A binder for this site faced a problem of mixed chemistry. The target, a DRBM domain-containing protein from the Patescibacteria group, presented β-strands beside a helix, with acidic and basic side chains interspersed among small hydrophobic patches. Covering such a surface means displacing water from charged and polar groups while offering them suitable partners in return. All the structures and outcomes described here were computed predictions, judged at the interface, and none was measured.

The target sequence was: MDQKENGYRAAAKFILENVVCELPEIIEKKLYMDPKSRFQERAQEKESITPSYRVMEESGPDHDKKFVVGVYLGEELIAEGKGSSKQEAQKDAALRALENRGW

The starting binder, a nanobody, was: EVQLLESGGGLVQPGGSLRLSCAASGRTVSTFFLAWFRQAPGKERELVSEIGPLGGTKYADSVKGRFTISRDNSKNTLYLQMNSLKPEDTAVYYCNAERIRGGLHDDYWGQGTLVTVSS

Residues are numbered sequentially along each chain, without an antibody numbering scheme. In the starting model, the binder's Phe33 in CDR1 lay across the target's Glu80, Gly81, Lys82 and Arg96. CDR2 ran along the helix, with the binder's Glu50 pairing with the target's Lys82 and Arg96, while CDR3 reached the strand bearing the target's Glu57 and Ser59. Every substitution was made in the binder, and each design was compared with the baseline, the best design up to that point.

The first design changed glycine 55 to tyrosine in CDR2 and glycine 103 to glutamine in CDR3. Gly55 had grazed the target's Asn100, and the backbone of Gly103 had hydrogen-bonded to the target's Ser59. The pair was predicted to be very harmful, and no reliable bound structure emerged. Glycine permits backbone angles that other residues resist, so either loop may have lost its fit.

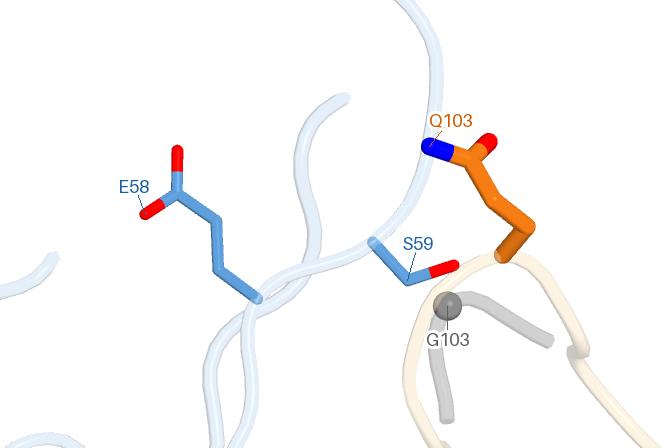
Glycine 103 to glutamine near the target's Glu58 and Ser59, with the old side chain in gray, the new one in orange and target residues in blue. Throughout, dashed lines are the polar contacts of just the one model drawn; the description keeps to bonds found in a majority of the models.

Another design combined threonine 57 to glutamate, glutamate 98 to glutamine and histidine 105 to glycine. Thr57 had hydrogen-bonded to the target's Glu99, Glu98 had formed a salt bridge with its Lys82, and His105 had brushed its Ser59 and Lys66. This design was predicted to bind far more weakly and could not be placed with confidence. Neutralizing the lysine's partner and bringing an acid near another acid were both plausible costs.

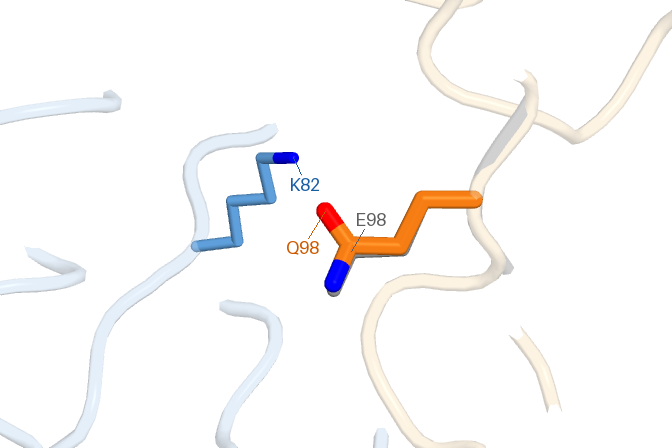
Glutamate 98 to glutamine, overlaid on the baseline pose beside the target's Lys82.

Within CDR2, glycine 56 to arginine accompanied threonine 57 to alanine. The Gly56 backbone had hydrogen-bonded to the target's Arg96 and Asn100, and Thr57 to its Glu99. The combination was predicted to be harmless but no improvement, so the baseline stayed. Arg56 kept the backbone bond to Arg96, lay against the target's Ala79, Arg96 and Asn100, and bonded to the backbone of its Ile78. These gains may have offset the lost bonds to Asn100 and Glu99.

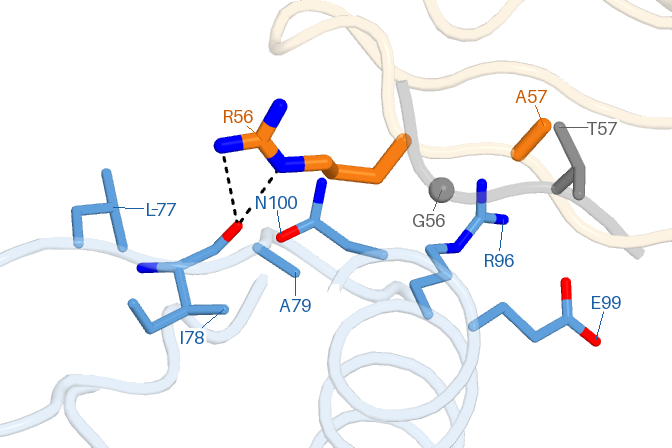
Glycine 56 to arginine and threonine 57 to alanine, with the target's Ile78, Ala79, Arg96, Glu99 and Asn100.

Glycine 55 to tyrosine returned, this time with isoleucine 100 to phenylalanine in CDR3. Gly55 had only skimmed the target's Asn100, whereas Ile100 had rested on its Lys66 and Val68. The design was predicted to bind worse. Tyr55 added no substantial contact. Phe100 extended to the target's Lys82, but the binder's Arg101 lost contact with the target's Glu57, and Gly103 lost its bond to Ser59, suggesting that the larger ring had displaced the loop.

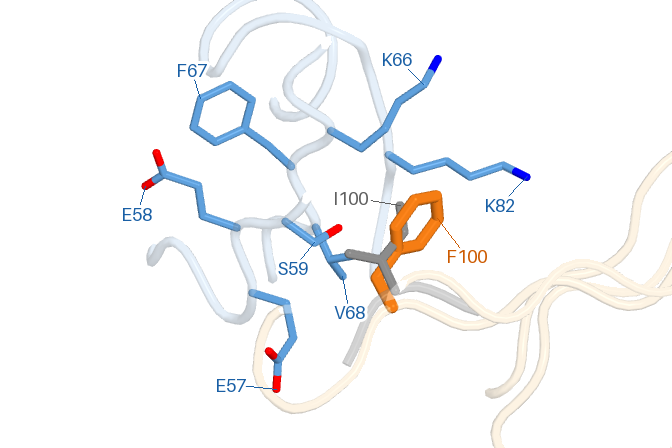
Isoleucine 100 to phenylalanine among the target's Glu57, Ser59, Lys66, Val68 and Lys82.

Phenylalanine 33 to aspartate was paired with glycine 102 to arginine. The ring had covered the target's Glu80, Gly81, Lys82 and Arg96, and the Gly102 backbone had bonded to its Glu57. The substitutions were predicted to weaken binding severely, leaving no dependable model of the complex. A small carboxylate was probably a poor replacement for a broad nonpolar face, although the arginine could also have disturbed CDR3.

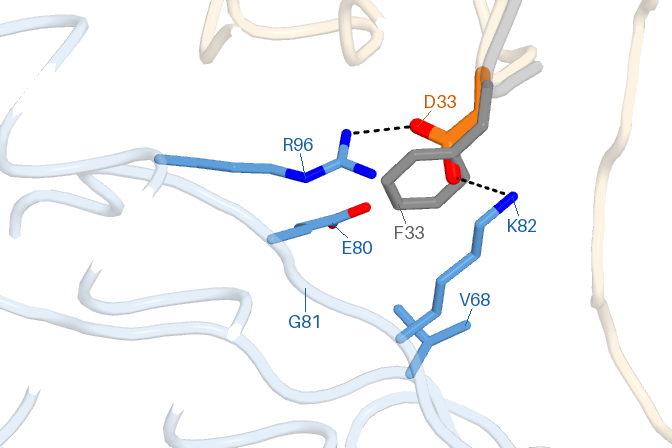
Phenylalanine 33 to aspartate, with the target's Val68, Glu80, Gly81, Lys82 and Arg96.

The next design carried leucine 54 to arginine, glycine 56 to proline and isoleucine 100 to proline. Leu54 had contacted the target's Leu77 and Ala79, the backbones of Leu54 and Gly56 had bonded to the helix, and Ile100 had touched the target's Lys66 and Val68. The set was predicted to diminish binding greatly, and the binder's position became uncertain. Likely liabilities in CDR2 were a charge on a hydrophobic patch and a proline restricting a hydrogen-bonded backbone.

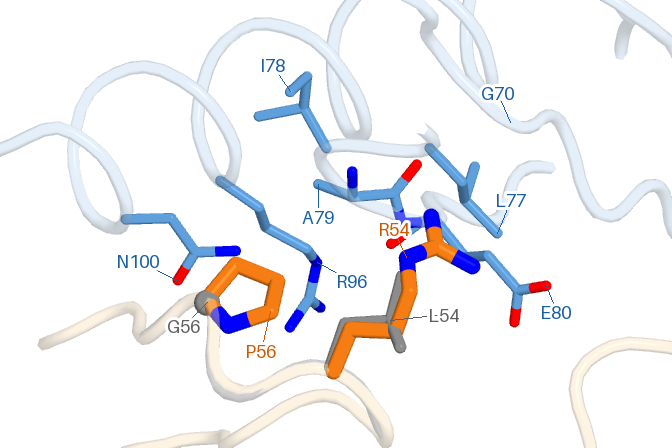
Leucine 54 to arginine and glycine 56 to proline, overlaid on the baseline pose near the target's Leu77, Ala79, Arg96 and Asn100.

Glycine 56 to lysine came with glycine 103 to threonine. Both glycines had made backbone hydrogen bonds, the former to the target's Arg96 and Asn100, the latter to its Ser59. This design was predicted to bind much worse, with no convincing arrangement of the two proteins. Since position 56 had accommodated arginine, suspicion fell somewhat more on the branched threonine in CDR3.

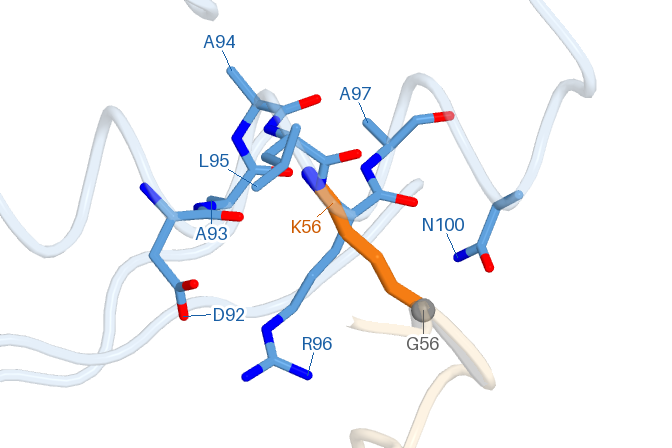
Glycine 56 to lysine, overlaid on the baseline pose against the target's helix at Asp92, Arg96 and Asn100.

Glycine 52 to leucine and leucine 54 to isoleucine were then tried together. Gly52 had lightly touched the target's Arg96, while Leu54 had lain on its Leu77 and Ala79 and bonded to its Asn100. They were predicted to be highly harmful, and the modelled complex was unreliable. There may have been little room at position 52, or isoleucine's branch near the backbone may have spoiled the fit.

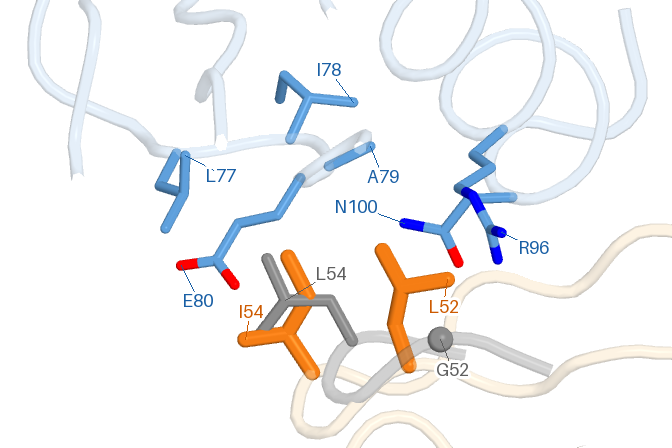
Glycine 52 to leucine and leucine 54 to isoleucine, with the target's Leu77, Ala79, Arg96 and Asn100.

A related design joined glycine 52 to arginine, leucine 54 to isoleucine and glycine 56 to valine. The original residues had all met the target's helix at Arg96 or Asn100. It was predicted to bind far more weakly and yielded no trustworthy structure. Added bulk and branching probably crowded CDR2, though the individual effects could not be separated.

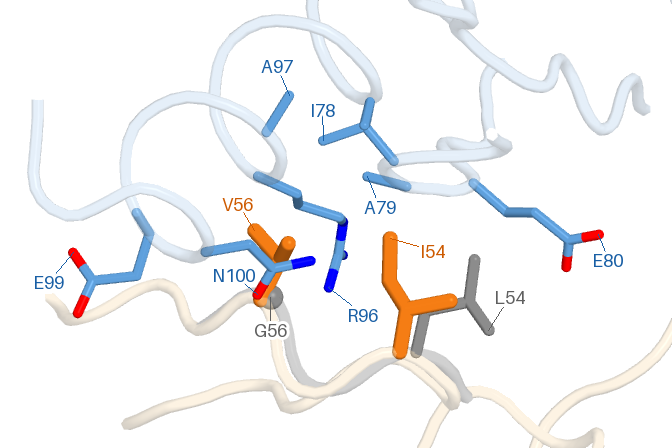
Leucine 54 to isoleucine and glycine 56 to valine, overlaid on the baseline pose beside the target's Ala79, Arg96 and Asn100.

Isoleucine 51 to leucine in CDR2 was combined with leucine 104 to methionine in CDR3. The old residues had made only glancing contact, with the target's Arg96 and Ser59 respectively. The pair was predicted to strengthen binding, and both substitutions entered the baseline. The new side chains touched the same partners just as lightly, so their contacts did not explain the gain.

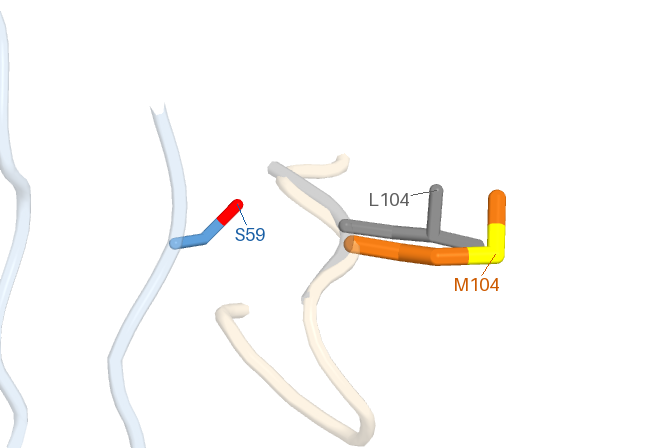
Leucine 104 to methionine beside the target's Ser59.

On this baseline came leucine 54 to phenylalanine, glycine 56 to leucine and glycine 103 to arginine. Leu54 had contacted the target's Leu77, Ala79 and Glu80, and the glycine backbones had bonded to its Arg96, Asn100 and Ser59. The design was predicted to bind much worse, without a well-defined binding mode. Each substitution added volume where the binder's backbone approached the target, which may have forced the surfaces apart.

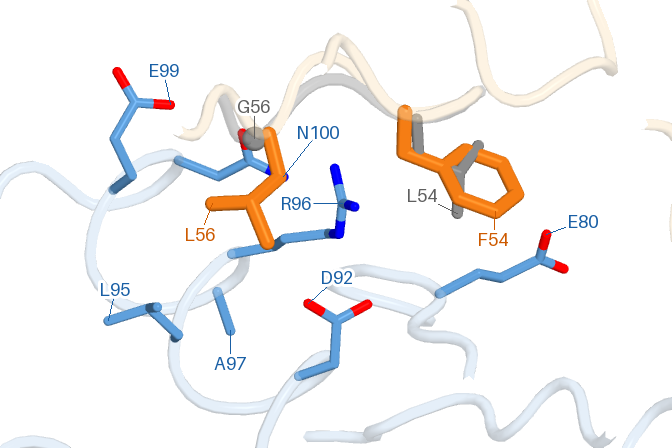
Leucine 54 to phenylalanine and glycine 56 to leucine, overlaid on the baseline pose near the target's Glu80, Arg96 and Asn100.

Methionine 104 to leucine, a reversion, was tested with histidine 105 to isoleucine. Met104 had grazed the target's Ser59, and His105 had leaned on its Lys66. The changes were predicted to diminish binding. Yet Ile105 touched the target's Ser59, Gly60 and Lys66, the binder's Gly103 gained a backbone bond with Gly60, and its Glu98 gained a salt bridge to Lys66 while losing close packing with Lys82. The added contacts offered no clear explanation for the decline.

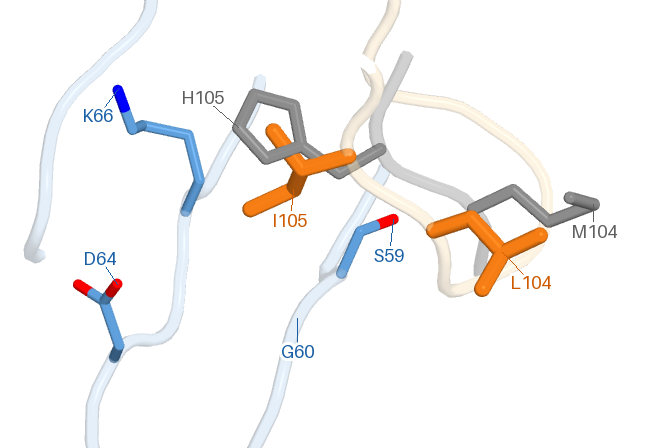
Methionine 104 to leucine and histidine 105 to isoleucine, with the target's Ser59, Gly60, Asp64 and Lys66.

Glycine 55 to glutamine, glycine 56 to arginine and lysine 58 to histidine made up another design. The glycines had faced the target's Arg96 and Asn100, and Lys58 had formed a salt bridge with its Asp92 while lying against the like-charged Arg96. The combination was predicted to weaken binding sharply, leaving the complex poorly defined. Arg56 had been tolerated before, so the likelier causes were the glutamine or the shorter, largely neutral histidine's inability to sustain the salt bridge.

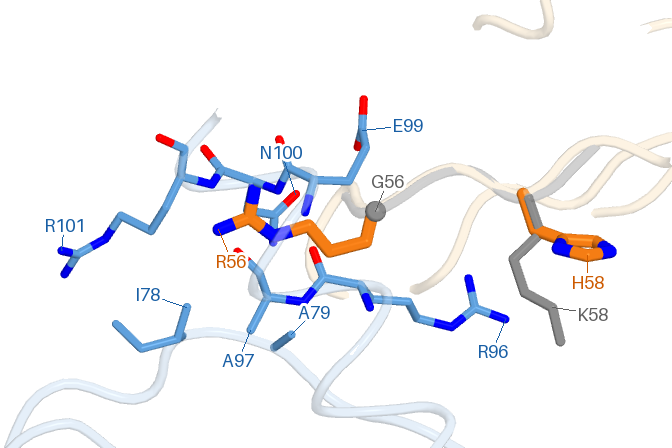
Glycine 56 to arginine and lysine 58 to histidine, overlaid on the baseline pose near the target's Ala79, Arg96 and Asn100.

Threonine 31 to glycine, leucine 51 to aspartate and isoleucine 100 to proline spanned all the CDRs. Thr31 had no persistent target contact, Leu51 had brushed the target's Arg96, and Ile100 had rested on its Lys66 and Val68. This design was predicted to bind more tightly and became the baseline. Each new residue kept roughly its predecessor's contacts, but others shifted. The binder's Phe33 reached the target's Val68, its Pro53 settled against Glu80, and its Arg99 formed a salt bridge with that glutamate. The hydrogen bonds made by the binder's Thr57 and Gly103 disappeared. Proline may have stiffened CDR3 in a favorable shape, although no substitution could be credited alone.

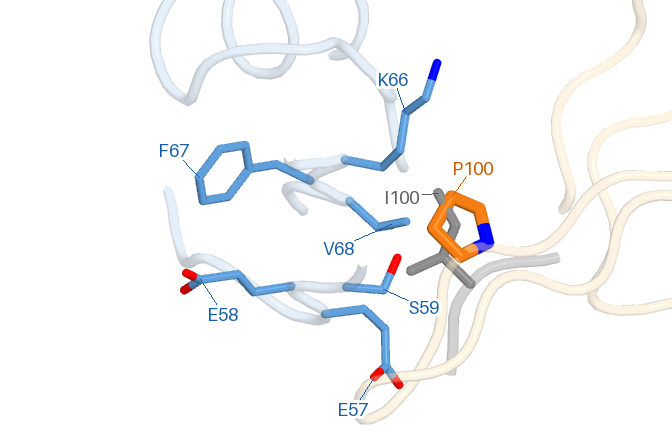
Isoleucine 100 to proline, with the target's Glu57, Ser59, Lys66 and Val68.

Glycine 52 to glutamine was next paired with threonine 57 to asparagine. The old residues only skimmed the target, at Arg96 and Glu99 respectively. The pair was predicted to be very harmful, and no credible complex was obtained. With so little direct contact at stake, crowding or a change in the shape of CDR2 seemed the likelier cause.

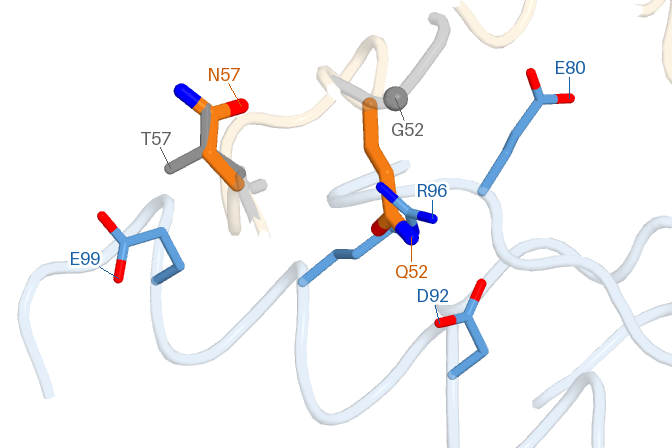
Glycine 52 to glutamine and threonine 57 to asparagine, overlaid on the baseline pose with the target's Glu80, Asp92, Arg96 and Glu99.

Glycine 52 to valine accompanied arginine 99 to leucine. Gly52 had lain at the edge of the target's Arg96, and Arg99 had paired with its Glu80. The design was predicted to bind far worse and had no settled placement. Leucine could not replace the salt bridge, but the recurring difficulty with side chains at position 52 might have been sufficient.

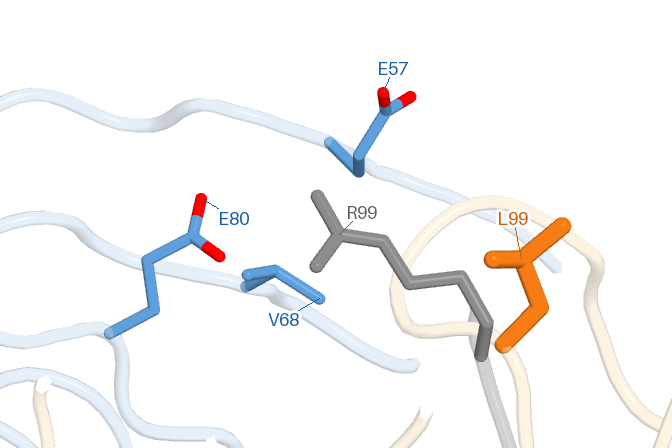
Arginine 99 to leucine, overlaid on the baseline pose near the target's Glu57, Val68 and Glu80.

Phenylalanine 33 to tyrosine, proline 53 to valine and glycine 102 to tyrosine followed. Phe33 had spanned the target's Val68, Glu80, Gly81, Lys82 and Arg96, Pro53 had touched its Glu80, and Gly102 had bonded to its Glu57. The set was predicted to diminish binding drastically, and the docking was doubtful. A buried hydroxyl, a loosened CDR2 or a crowded CDR3 could each have contributed.

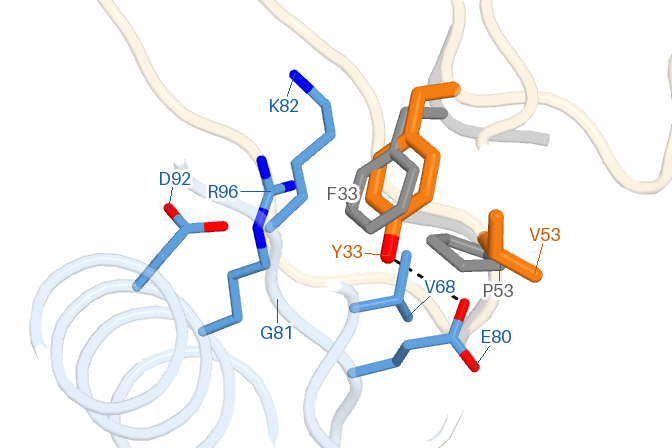
Phenylalanine 33 to tyrosine and proline 53 to valine, with the target's Val68, Glu80, Gly81, Lys82 and Arg96.

Glycine 52 to glutamine reappeared with glycine 56 to lysine. Both glycines had met the target's Arg96, and Gly56 had also bonded to its Asn100. The design was predicted to bind much more weakly, with no dependable bound geometry. This again suggested limited space at position 52, though the lysine may have added to the cost.

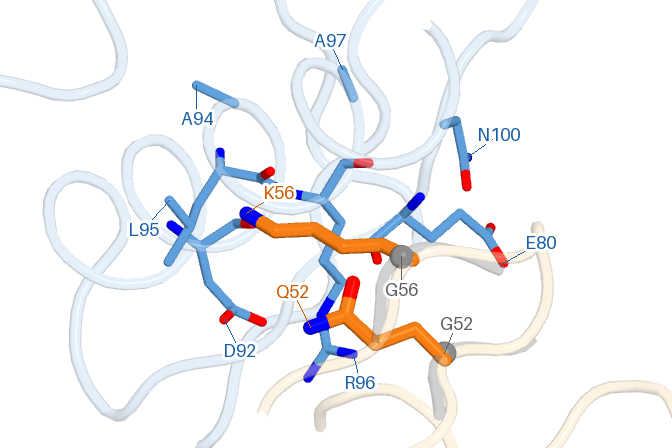
Glycine 52 to glutamine and glycine 56 to lysine, overlaid on the baseline pose beside the target's Asp92, Arg96 and Asn100.

Glycine 55 to leucine was combined with methionine 104 to asparagine. Gly55 had grazed the target's Arg96 and Asn100, and the Met104 backbone now bonded to its Ser59. The substitutions were predicted to be severely harmful, and the binder could not be positioned reliably. Either might have altered a loop's backbone, but the cause remained unresolved.

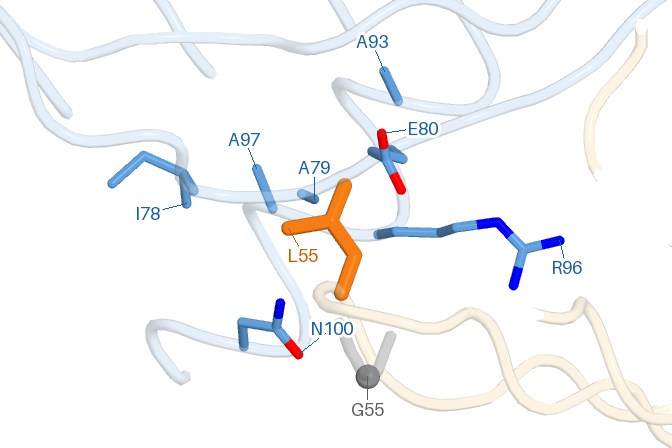
Glycine 55 to leucine, overlaid on the baseline pose near the target's Ala79, Arg96 and Asn100.

The best design overall therefore differed from the start by threonine 31 to glycine, isoleucine 51 to aspartate, isoleucine 100 to proline and leucine 104 to methionine. It was predicted to bind far better than the starting nanobody, with moderate confidence in the modelled interface.

Its sequence was: EVQLLESGGGLVQPGGSLRLSCAASGRTVSGFFLAWFRQAPGKERELVSEDGPLGGTKYADSVKGRFTISRDNSKNTLYLQMNSLKPEDTAVYYCNAERPRGGMHDDYWGQGTLVTVSS

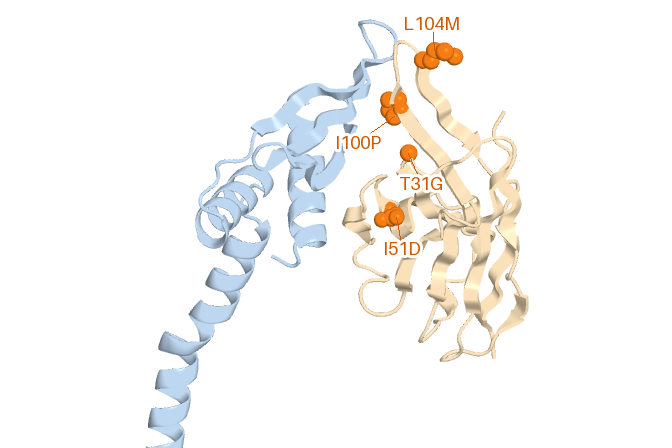
The final complex, with the target in pale blue, the binder in pale orange and the side chains that differ from the start as orange spheres.

The predictions favored a binder with compact nonpolar contacts surrounded by matched charges. Phenylalanine at binder position 33 covered the center of the site, leucine at 54 met the target's Leu77 and Ala79, proline at 53 met its Glu80, and proline at 100 met its Lys66 and Val68. Acids at binder positions 50 and 98 paired with the target's Lys82, the former also with Arg96. The binder's Lys58 and Arg99 answered the target's Asp92 and Glu80. Backbone hydrogen bonds from binder positions 54 and 56 held the helix, and those from 102 and 104 held the strand, with His105 resting on the target's Lys66.

The predictions disfavored designs that removed those charges or replaced the binder's Phe33 or Leu54. They also favored keeping glycine at binder positions 52, 55, 102 and 103, while position 56 accepted arginine in one context without benefit. Because substitutions always came in groups, these preferences remained inferences. The predicted gains came from changes at lightly engaged positions and a compact residue at binder position 100, whereas extra bulk in the loops brought no improvement, even when it added contacts.